Mutational analysis of a minibinder against a Saccharibacteria nucleotidyl transferase domain protein

The target was a polymerase nucleotidyl transferase domain-containing protein from unclassified Candidatus Saccharibacteria.

Target sequence: MEHGYYHVHEWTPALKQTGDELVAKIQGVAPELEVLFMGAAALGLPGKNDIDLDILCSTDDIKHYTSILESVLGTPHSLSDEMAVWSYVQDGVEIDCILSDPARPDSHVPKQKKVFEKLKTNPELREQYRKLKYECDGLPYEQYEAQKKAFLQEVEAL

Starting binder sequence: MEYITYRIPILGDISLVQIKILKEDADDPKVKEIIKEIKEYLRSENHDNIEEALKYFAELFNKKGFPVEIALVTYI

Folding the sequences together gives this model.
């Protein structure tokens, strides 16, 4: 299924700015929502040249906020009672937004948030992650994802 | 030509399963049934061989003639 190779892109201030502007647009139409700018772009690290956002609300409000967010993100690429997903490319930048309830037992957000905060506040961990990304450049994508997951699980356990 | 992207949480895991299916196939009852089965598996406490399970689910789609891309993704 996954047949490609991981190619690392250098971090740029313009990528970070794109993410910050998108967060501001979302909060402009839904100021009460917490928006988490996650991923390599937010950490100042090289990566896939993408923007990853988690937009948080209660399960009961998913439909309401999906409708509101369409003015910024367009029609969601996937929608259920429990989650809305936007996944598209704009000017060579992959945009990935997930609207979901962090209180759900199966939510990815609490673990993701915990690991992200450890990386954000620990320069040595960020440097280890940076080195991993460069060392994986040119590897089959599955191998990169396996090494990435193993590293993030170690960070989570700290 | 155009895809629908699912992101399905995995109980107790930092990763999600990403599934890309052709937009024209997304409303097929057989596709919806496989997606439901995947959700039930990933929400259970008995998913300790996710990589093998994803291969199995990809084969289910393929046997029914539905092109699919399935991968683990982590948003950090």
């Amino acid at each position: 299924m996954e047949h490609g190779y991981y190619h690392v892109h250098e971090w740029t201030p313009a990528l970070k700015q794109t993410g910050d502007e998108l967060v501001a647009k979302i909060q402009g139409v839904a100021p009460e929502l917490e928006v988490l700018f996650m991923g390599a772009a937010a950490l100042g690290l090289p990566g896939k040249n993408d923007i990853d956002l988690d937009i948080l609300c209660s399960t009961d409000d998913i439909k309401h906020y999906t409708s509101i967010l369409e003015s910024v993100l367009g029609t969601p690429h996937s929608l259920s009672d429990e989650m809305a997903v936007w996944s598209y490319v704009q000017d060579g930048v992959e945009i990935d937004c997930i609207l979901s309830d962090p209180a759900r037992p199966d939510s990815h957000v609490p673990k993701q948030k915990k690991v992200f905060e450890k990386l954000k506040t620990n320069p040595e961990l960020r440097e280890q992650y940076r080195k991993l990304k460069y060392e994986c450049d040119g590897l089959p994508y599955e191998q990169y994802e396996a090494q990435k997951k193993a590293f993030l699980q170690e960070v989570e356990a700290l | 030509m155009e895809y629908i992207t699912y992101r399905i949480p995995i109980l107790g895991d930092i990763s999600l399963v990403q599934i890309k299916i052709l937009k024209e196939d997304a409303d097929d009852p057989k596709v919806k049934e496989i997606i439901k089965e995947i959700k039930e598996y990933l929400r259970s406490e008995n998913h300790d061989n996710i990589e093998e399970a994803l291969k199995y689910f990809a084969e289910l789609f393929n046997k029914k003639g539905f092109p699919v891309e399935i991968a683990l993704v982590t948003y950090i």

All structures and binding outcomes were estimated by computation, and none was measured.

The first design combined I14P and T74I, both in binder loops. Ile14 had packed against target Lys111, Gln112 and Val115, while Thr74 had packed against target Leu152 and hydrogen-bonded through its backbone to Lys148. Once the mutations were introduced, the predicted interaction weakened. Ile74 kept the threonine's contacts, but Pro14 no longer reached Val115, and binder Asp13 lost its salt bridge to target Lys149. Proline may have distorted the loop, although the two mutations were not separated.

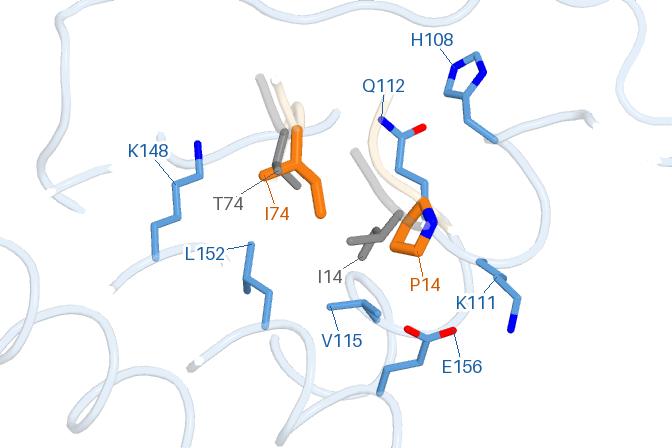
I14P and T74I near target Lys111, Gln112, Val115, Lys148 and Leu152, with old side chains gray, new ones orange and target residues blue. Each close-up shows one of several predicted models, with close polar atoms joined by dashes; the text counts only contacts that most of the models share.

The next design paired I70A with T74W. Ile70, in the binder's third strand, had only grazed target Met1, and Thr74 had lain by target Lys148 and Leu152. The computed verdict was a large loss. Ala70 made no stable contact, and Trp74 spread across target Glu145, Lys148, Lys149 and Leu152 without the backbone hydrogen bond. The indole may have been too bulky, or shortening Ile70 may have loosened the binder's fold.

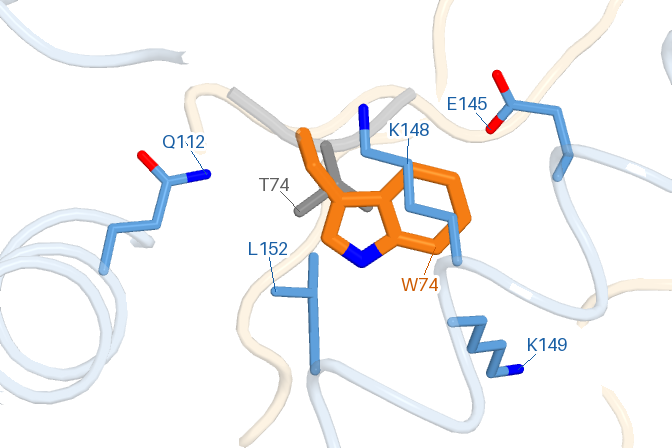
T74W beside target Glu145, Lys148, Lys149 and Leu152.

G12Y placed an aromatic ring at a binder loop glycine that had made marginal contact with target Lys111. The mutation seemed to hurt predicted binding. Tyr12 gained no firmer contact, and neighboring Leu11 came away from target Pro105. Glycine allows backbone angles that other residues disfavor, and the loop may have relied on that freedom.

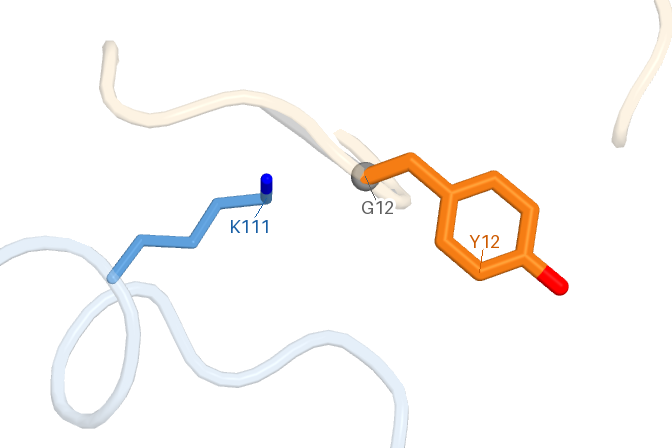
G12Y beside target Lys111.

T74Y and I76L were then tested together. Thr74 had contacted target Lys148 and Leu152, and the C-terminal Ile76 had packed against target Gln112, Val115 and Leu152, with a backbone hydrogen bond to Tyr129. This variant showed a large loss in predicted affinity. Leu76 kept those contacts and added Phe116, while Tyr74 left Leu152 for Glu145, Lys148 and Lys149. Farther away, binder Ile4 lost target His77 and Ser78, and binder Arg7 lost target Ile98. A reshaped tail may have shifted the whole binder, at a cost that the added local contacts did not repay.

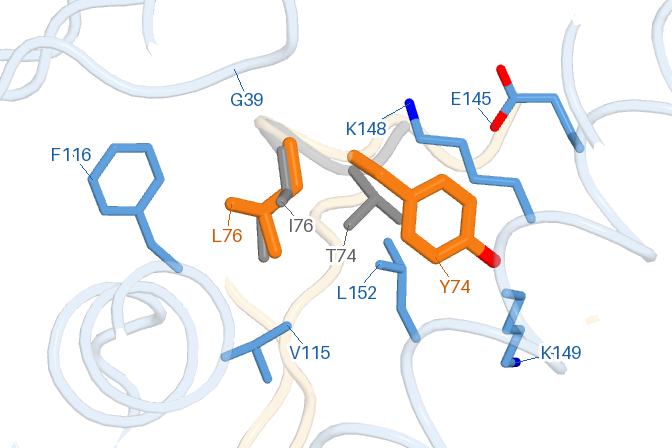
T74Y and I76L among target Val115, Phe116, Glu145, Lys148, Lys149 and Leu152.

G12E and T74E introduced acidic side chains where binder Gly12 had brushed target Lys111 and Thr74 had met target Lys148 and Leu152. With both in place, the modelled interaction weakened. Glu12 formed no salt bridge with Lys111. Glu74 formed one with Lys148, but lost the backbone hydrogen bond and lay close to target Glu145. Repulsion from that carboxylate, the loss of the glycine, or both could have been responsible.

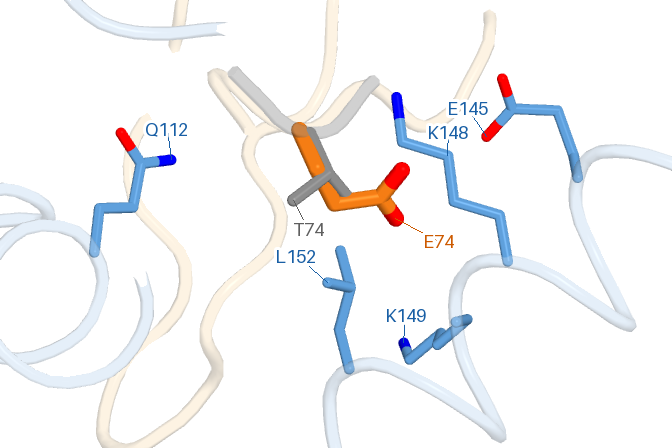
T74E near target Glu145, Lys148, Lys149 and Leu152.

Another design carried Y3E and D13E. Tyr3, in the binder's first strand, had lightly touched target His77, and Asp13 had formed a salt bridge with target Lys149. The computed verdict was neutral, and the parent sequence was kept. Glu3 remained peripheral and Glu13 preserved the salt bridge, suggesting that the flexible lysine could accommodate either length of acid.

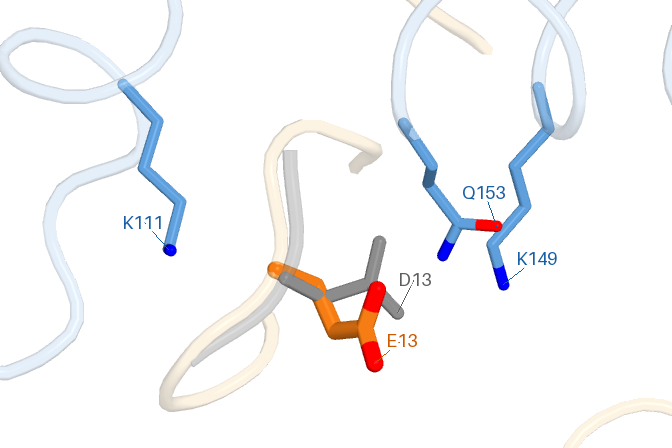
D13E near target Lys111, Lys149 and Gln153.

A71S altered a third-strand binder residue that had no lasting contact with the target. It seemed not to matter for predicted binding and was not retained. Ser71 also stayed clear of the target, presumably leaving its hydroxyl no partner there.

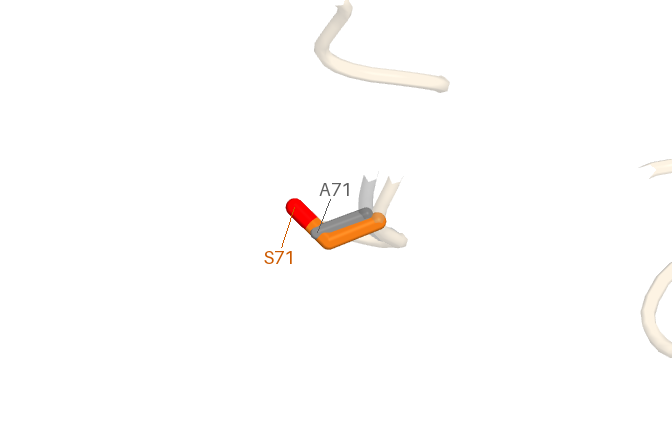
A71S, with no target residue close enough to be drawn.

Y75Q changed the binder's penultimate residue, whose ring had packed against target Asp52, Asp96 and Ile98 while its backbone hydrogen-bonded to Gln112. The variant showed a gain in predicted affinity and became the parent sequence. Gln75 kept the contacts with Asp52, Ile98 and Gln112, hydrogen-bonded to the backbone of target Leu53, and made a backbone-to-backbone hydrogen bond with target Gly39. Binder Thr74 now packed against Gln112 and bonded to Lys148 through its side chain instead of its backbone. A slender amide, able to both donate and accept hydrogen bonds, probably suited this site of acidic side chains and accessible backbone better than a ring did.

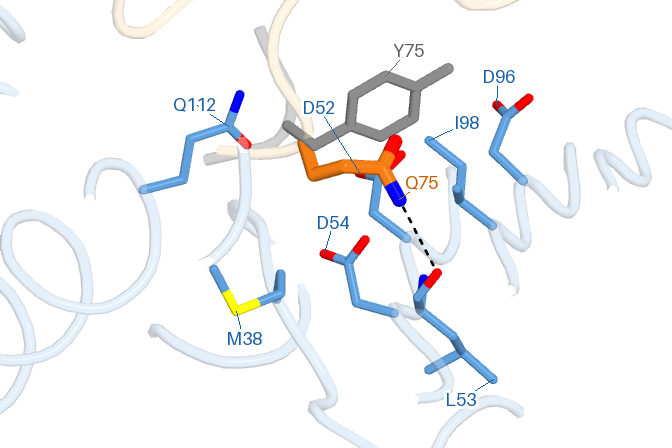
Y75Q among target Met38, Asp52, Leu53, Asp96, Ile98 and Gln112.

L72P was made on the new parent sequence, at a third-strand residue that had skimmed target Glu145 and Lys149. Once it was introduced, the predicted interaction remained about the same, and it was set aside. Pro72 only grazed target Tyr141 and Glu145. Binder Arg7 gained a salt bridge to target Asp52 while Thr74 lost its hydrogen bond to Lys148, changes that may have offset each other.

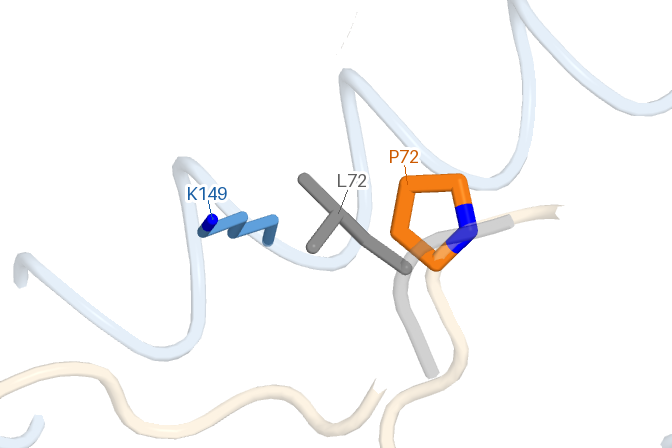
L72P beside target Lys149.

I4V and T5I changed adjacent residues in the binder's first strand. Ile4 had packed against target His77 and Ser78, and the backbone of Thr5 had hydrogen-bonded to Ser78. The computed verdict was a gain, and both mutations joined Y75Q in the parent sequence. Val4 touched the target only lightly, whereas Ile5 kept the Ser78 bond, packed against His77 and formed a backbone-to-backbone hydrogen bond with it. These β-branched residues may have let the binder and target strands pair more closely, although neither mutation was tested alone.

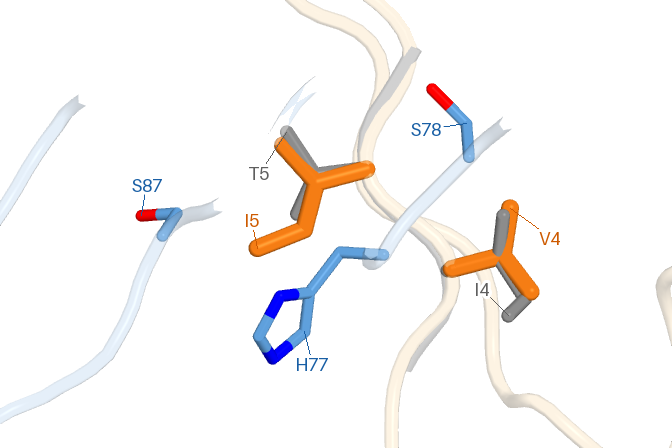
I4V and T5I beside target His77, Ser78 and Ser87.

G12P put a rigid residue in place of the binder glycine at the edge of target Lys111. It seemed to hurt predicted binding. Pro12 remained just as peripheral, while binder Gln75 lost its bond to target Leu53 and Thr74 left target Gln112. Tyrosine, glutamate and proline had now each appeared here in a poorer design, consistent with a loop that needed glycine's backbone freedom.

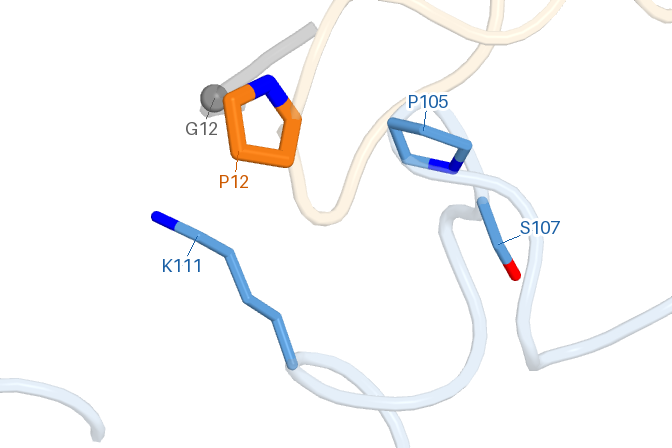
G12P near target Pro105, Ser107 and Lys111.

I14L was next combined with S15F in the same binder loop. Ile14 had packed against target Lys111, Gln112 and Val115, with a backbone hydrogen bond to Gln112, and Ser15 had grazed Gln112 and Lys149. The variant showed essentially no change in predicted affinity and was not adopted. Leu14 exchanged Val115 for Leu152 and Glu156, and Phe15 packed against Lys149 and Leu152, but binder Thr74 lost its packing against Gln112 and Leu152. Contacts appeared to have been redistributed with little net benefit.

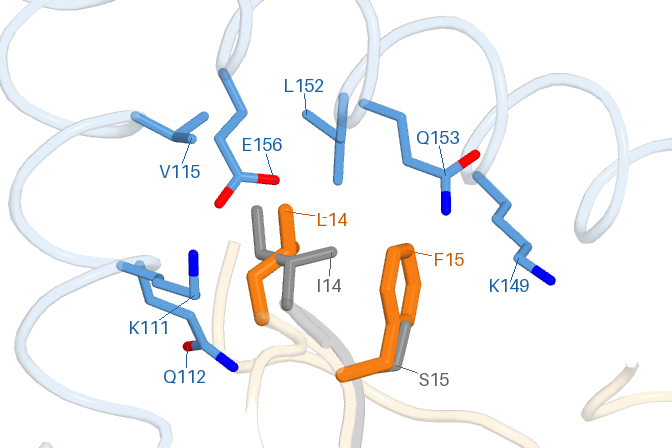
I14L and S15F near target Lys111, Gln112, Val115, Lys149, Leu152 and Glu156.

R7A and L11K were introduced together. Arg7, in the binder's first strand, had lain across target Val85, Asp96 and Ile98 and formed a salt bridge with Asp96, while the loop residue Leu11 had packed against target Asp106. After these substitutions, the modelled interaction weakened. Ala7 retained only slight contacts and no salt bridge, and Lys11 made no stable contact despite the nearby acid. Either loss could have contributed.

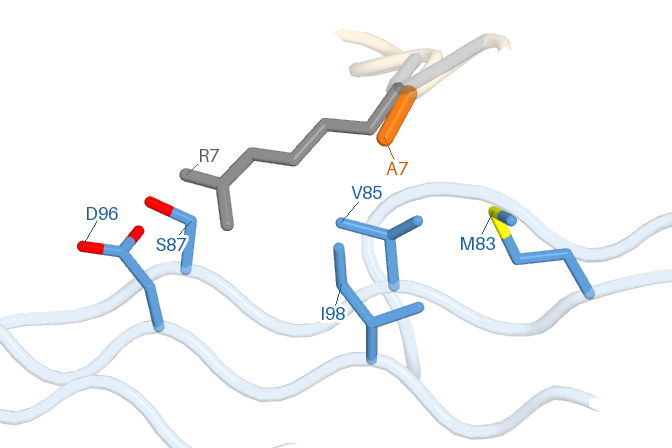
R7A opposite target Met83, Val85, Ser87, Asp96 and Ile98.

N62R, in the binder's second helix, was paired with A71S, in its third strand. Neither original residue had consistently touched the target. The computed verdict was neutral, and the parent sequence stood. Arg62 and Ser71 likewise stayed out of the interface, which probably explained the lack of effect.

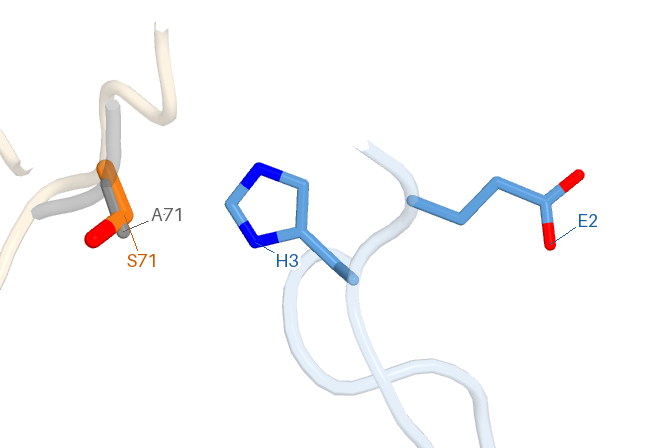
A71S near target Glu2 and His3.

R7T, tested alone, replaced the binder arginine that had packed against target Val85, Asp96 and Ile98 and paired with the Asp96 carboxylate. It seemed to hurt predicted binding severely. Thr7 packed only against target Met83, and binder Tyr6 and Gln75 lost contacts with target Ser78 and Leu53, respectively. Like alanine, threonine lacked both the reach to cover the target's sheet and the charge to complement Asp96, which suggested that arginine was an anchor. The contacts did not explain why this design fell further than the one containing alanine.

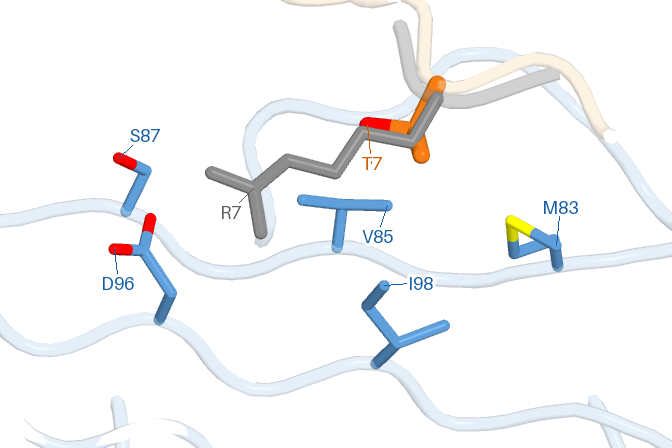
R7T opposite target Met83, Val85, Ser87, Asp96 and Ile98.

A further design joined I14L with N62R. Binder Ile14 had rested on target Lys111, Gln112 and Val115, whereas Asn62 had no steady partner on the target. This variant gave no appreciable change in predicted affinity and was not carried forward. Leu14 kept Lys111 and Gln112 and traded Val115 for Leu152 and Gln153, with Arg62 again uninvolved. The surface between these target helices seemed to accept either aliphatic isomer.

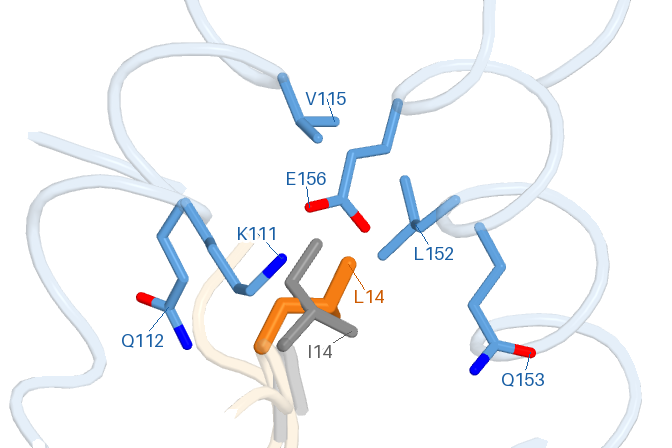
I14L among target Lys111, Gln112, Val115, Leu152 and Gln153.

P9F and R43Q altered a binder loop and the first helix. Pro9 had packed against target Met83 and Asp106, and Arg43 had formed salt bridges with target Glu82 and Asp106 while lying near the like-charged Arg104. Once both were introduced, the predicted interaction weakened. Phe9 extended its packing to target Ser100, Arg104 and Ser107, but Gln43 made only a hydrogen bond to Asp106. The lost salt bridges may have outweighed the added packing, or the loop may have needed proline's rigidity.

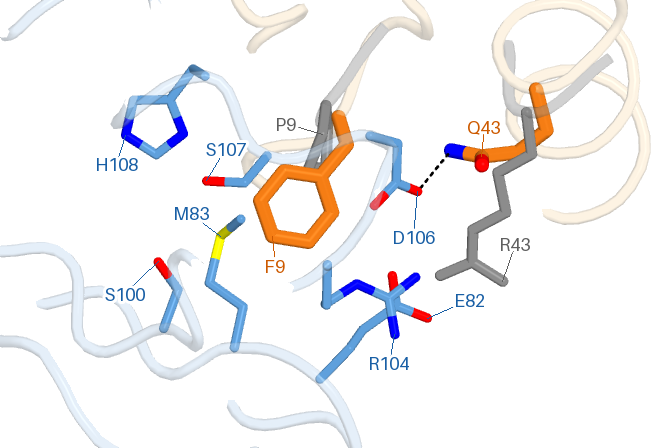
P9F and R43Q near target Glu82, Met83, Ser100, Arg104, Asp106 and Ser107.

I14L was also tested with L72I. Binder Ile14 had contacted target Lys111, Gln112 and Val115, and Leu72 had made glancing contact with target Glu145 and Lys149. The computed verdict was neutral, so neither mutation was kept. Leu14 packed against Lys111 and Leu152 without the backbone bond to Gln112, and Ile72 stayed peripheral. Both positions apparently tolerated a change in branching.

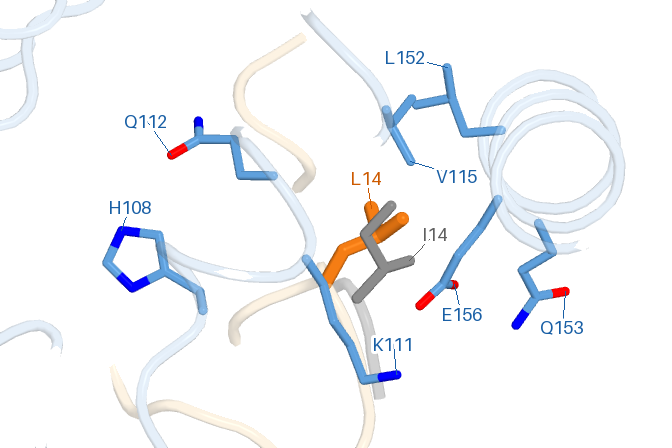
I14L near target Lys111, Gln112, Val115 and Leu152.

L11V and R43K changed the binder leucine that had packed against target Asp106 and the arginine that had bridged target Glu82 and Asp106. The pair seemed not to matter for predicted binding and was not adopted. Val11 still packed against Asp106, and Lys43 kept the salt bridge to Glu82 only. Given the poorer design containing Gln43, a positive charge may have mattered more than the particular side chain carrying it.

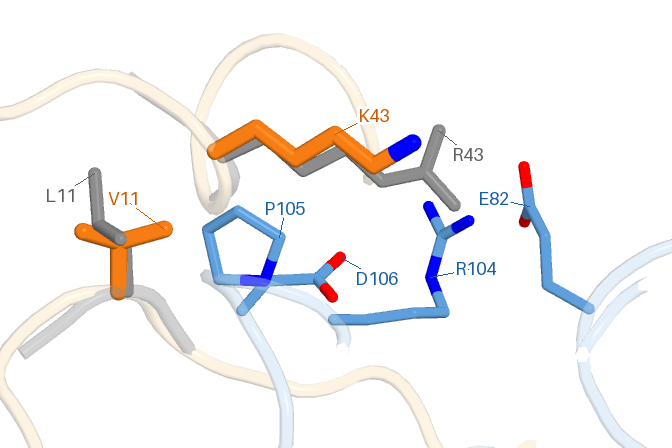
L11V and R43K near target Glu82, Arg104, Pro105 and Asp106.

The best design overall carried I4V, T5I and Y75Q. It was predicted to bind far better than the starting sequence, and its interface was modelled with confidence.

Final binder sequence: MEYVIYRIPILGDISLVQIKILKEDADDPKVKEIIKEIKEYLRSENHDNIEEALKYFAELFNKKGFPVEIALVTQI

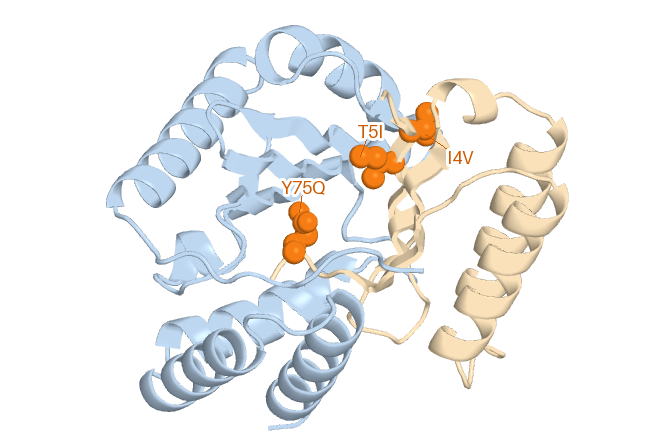
The whole final complex, with the target pale blue, the binder pale orange and the side chains that differ from the start shown as orange spheres.

For this target, the predictions favored a first strand paired with target His77 and Ser78, using valine and isoleucine at binder positions 4 and 5, and a long, positive side chain at position 7 that covered target Val85 and Ile98 and paired with Asp96. In the tail, they favored a small polar threonine at 74 beside target Lys148, a glutamine at 75 making hydrogen bonds to the target backbone at Gly39 and Leu53, and an isoleucine at 76 against target Val115 and Leu152. Supporting contacts came from a proline at 9, aliphatic residues at 11 and 14, an acid at 13 facing target Lys149, and a positive residue at 43 facing target Glu82.

The predictions argued most directly against shortening Arg7 or replacing Gly12. Larger or acidic residues at 74, proline at 14, and the combination of an aromatic residue at 9 with a neutral one at 43 were also disfavored, although that evidence came only from double mutants.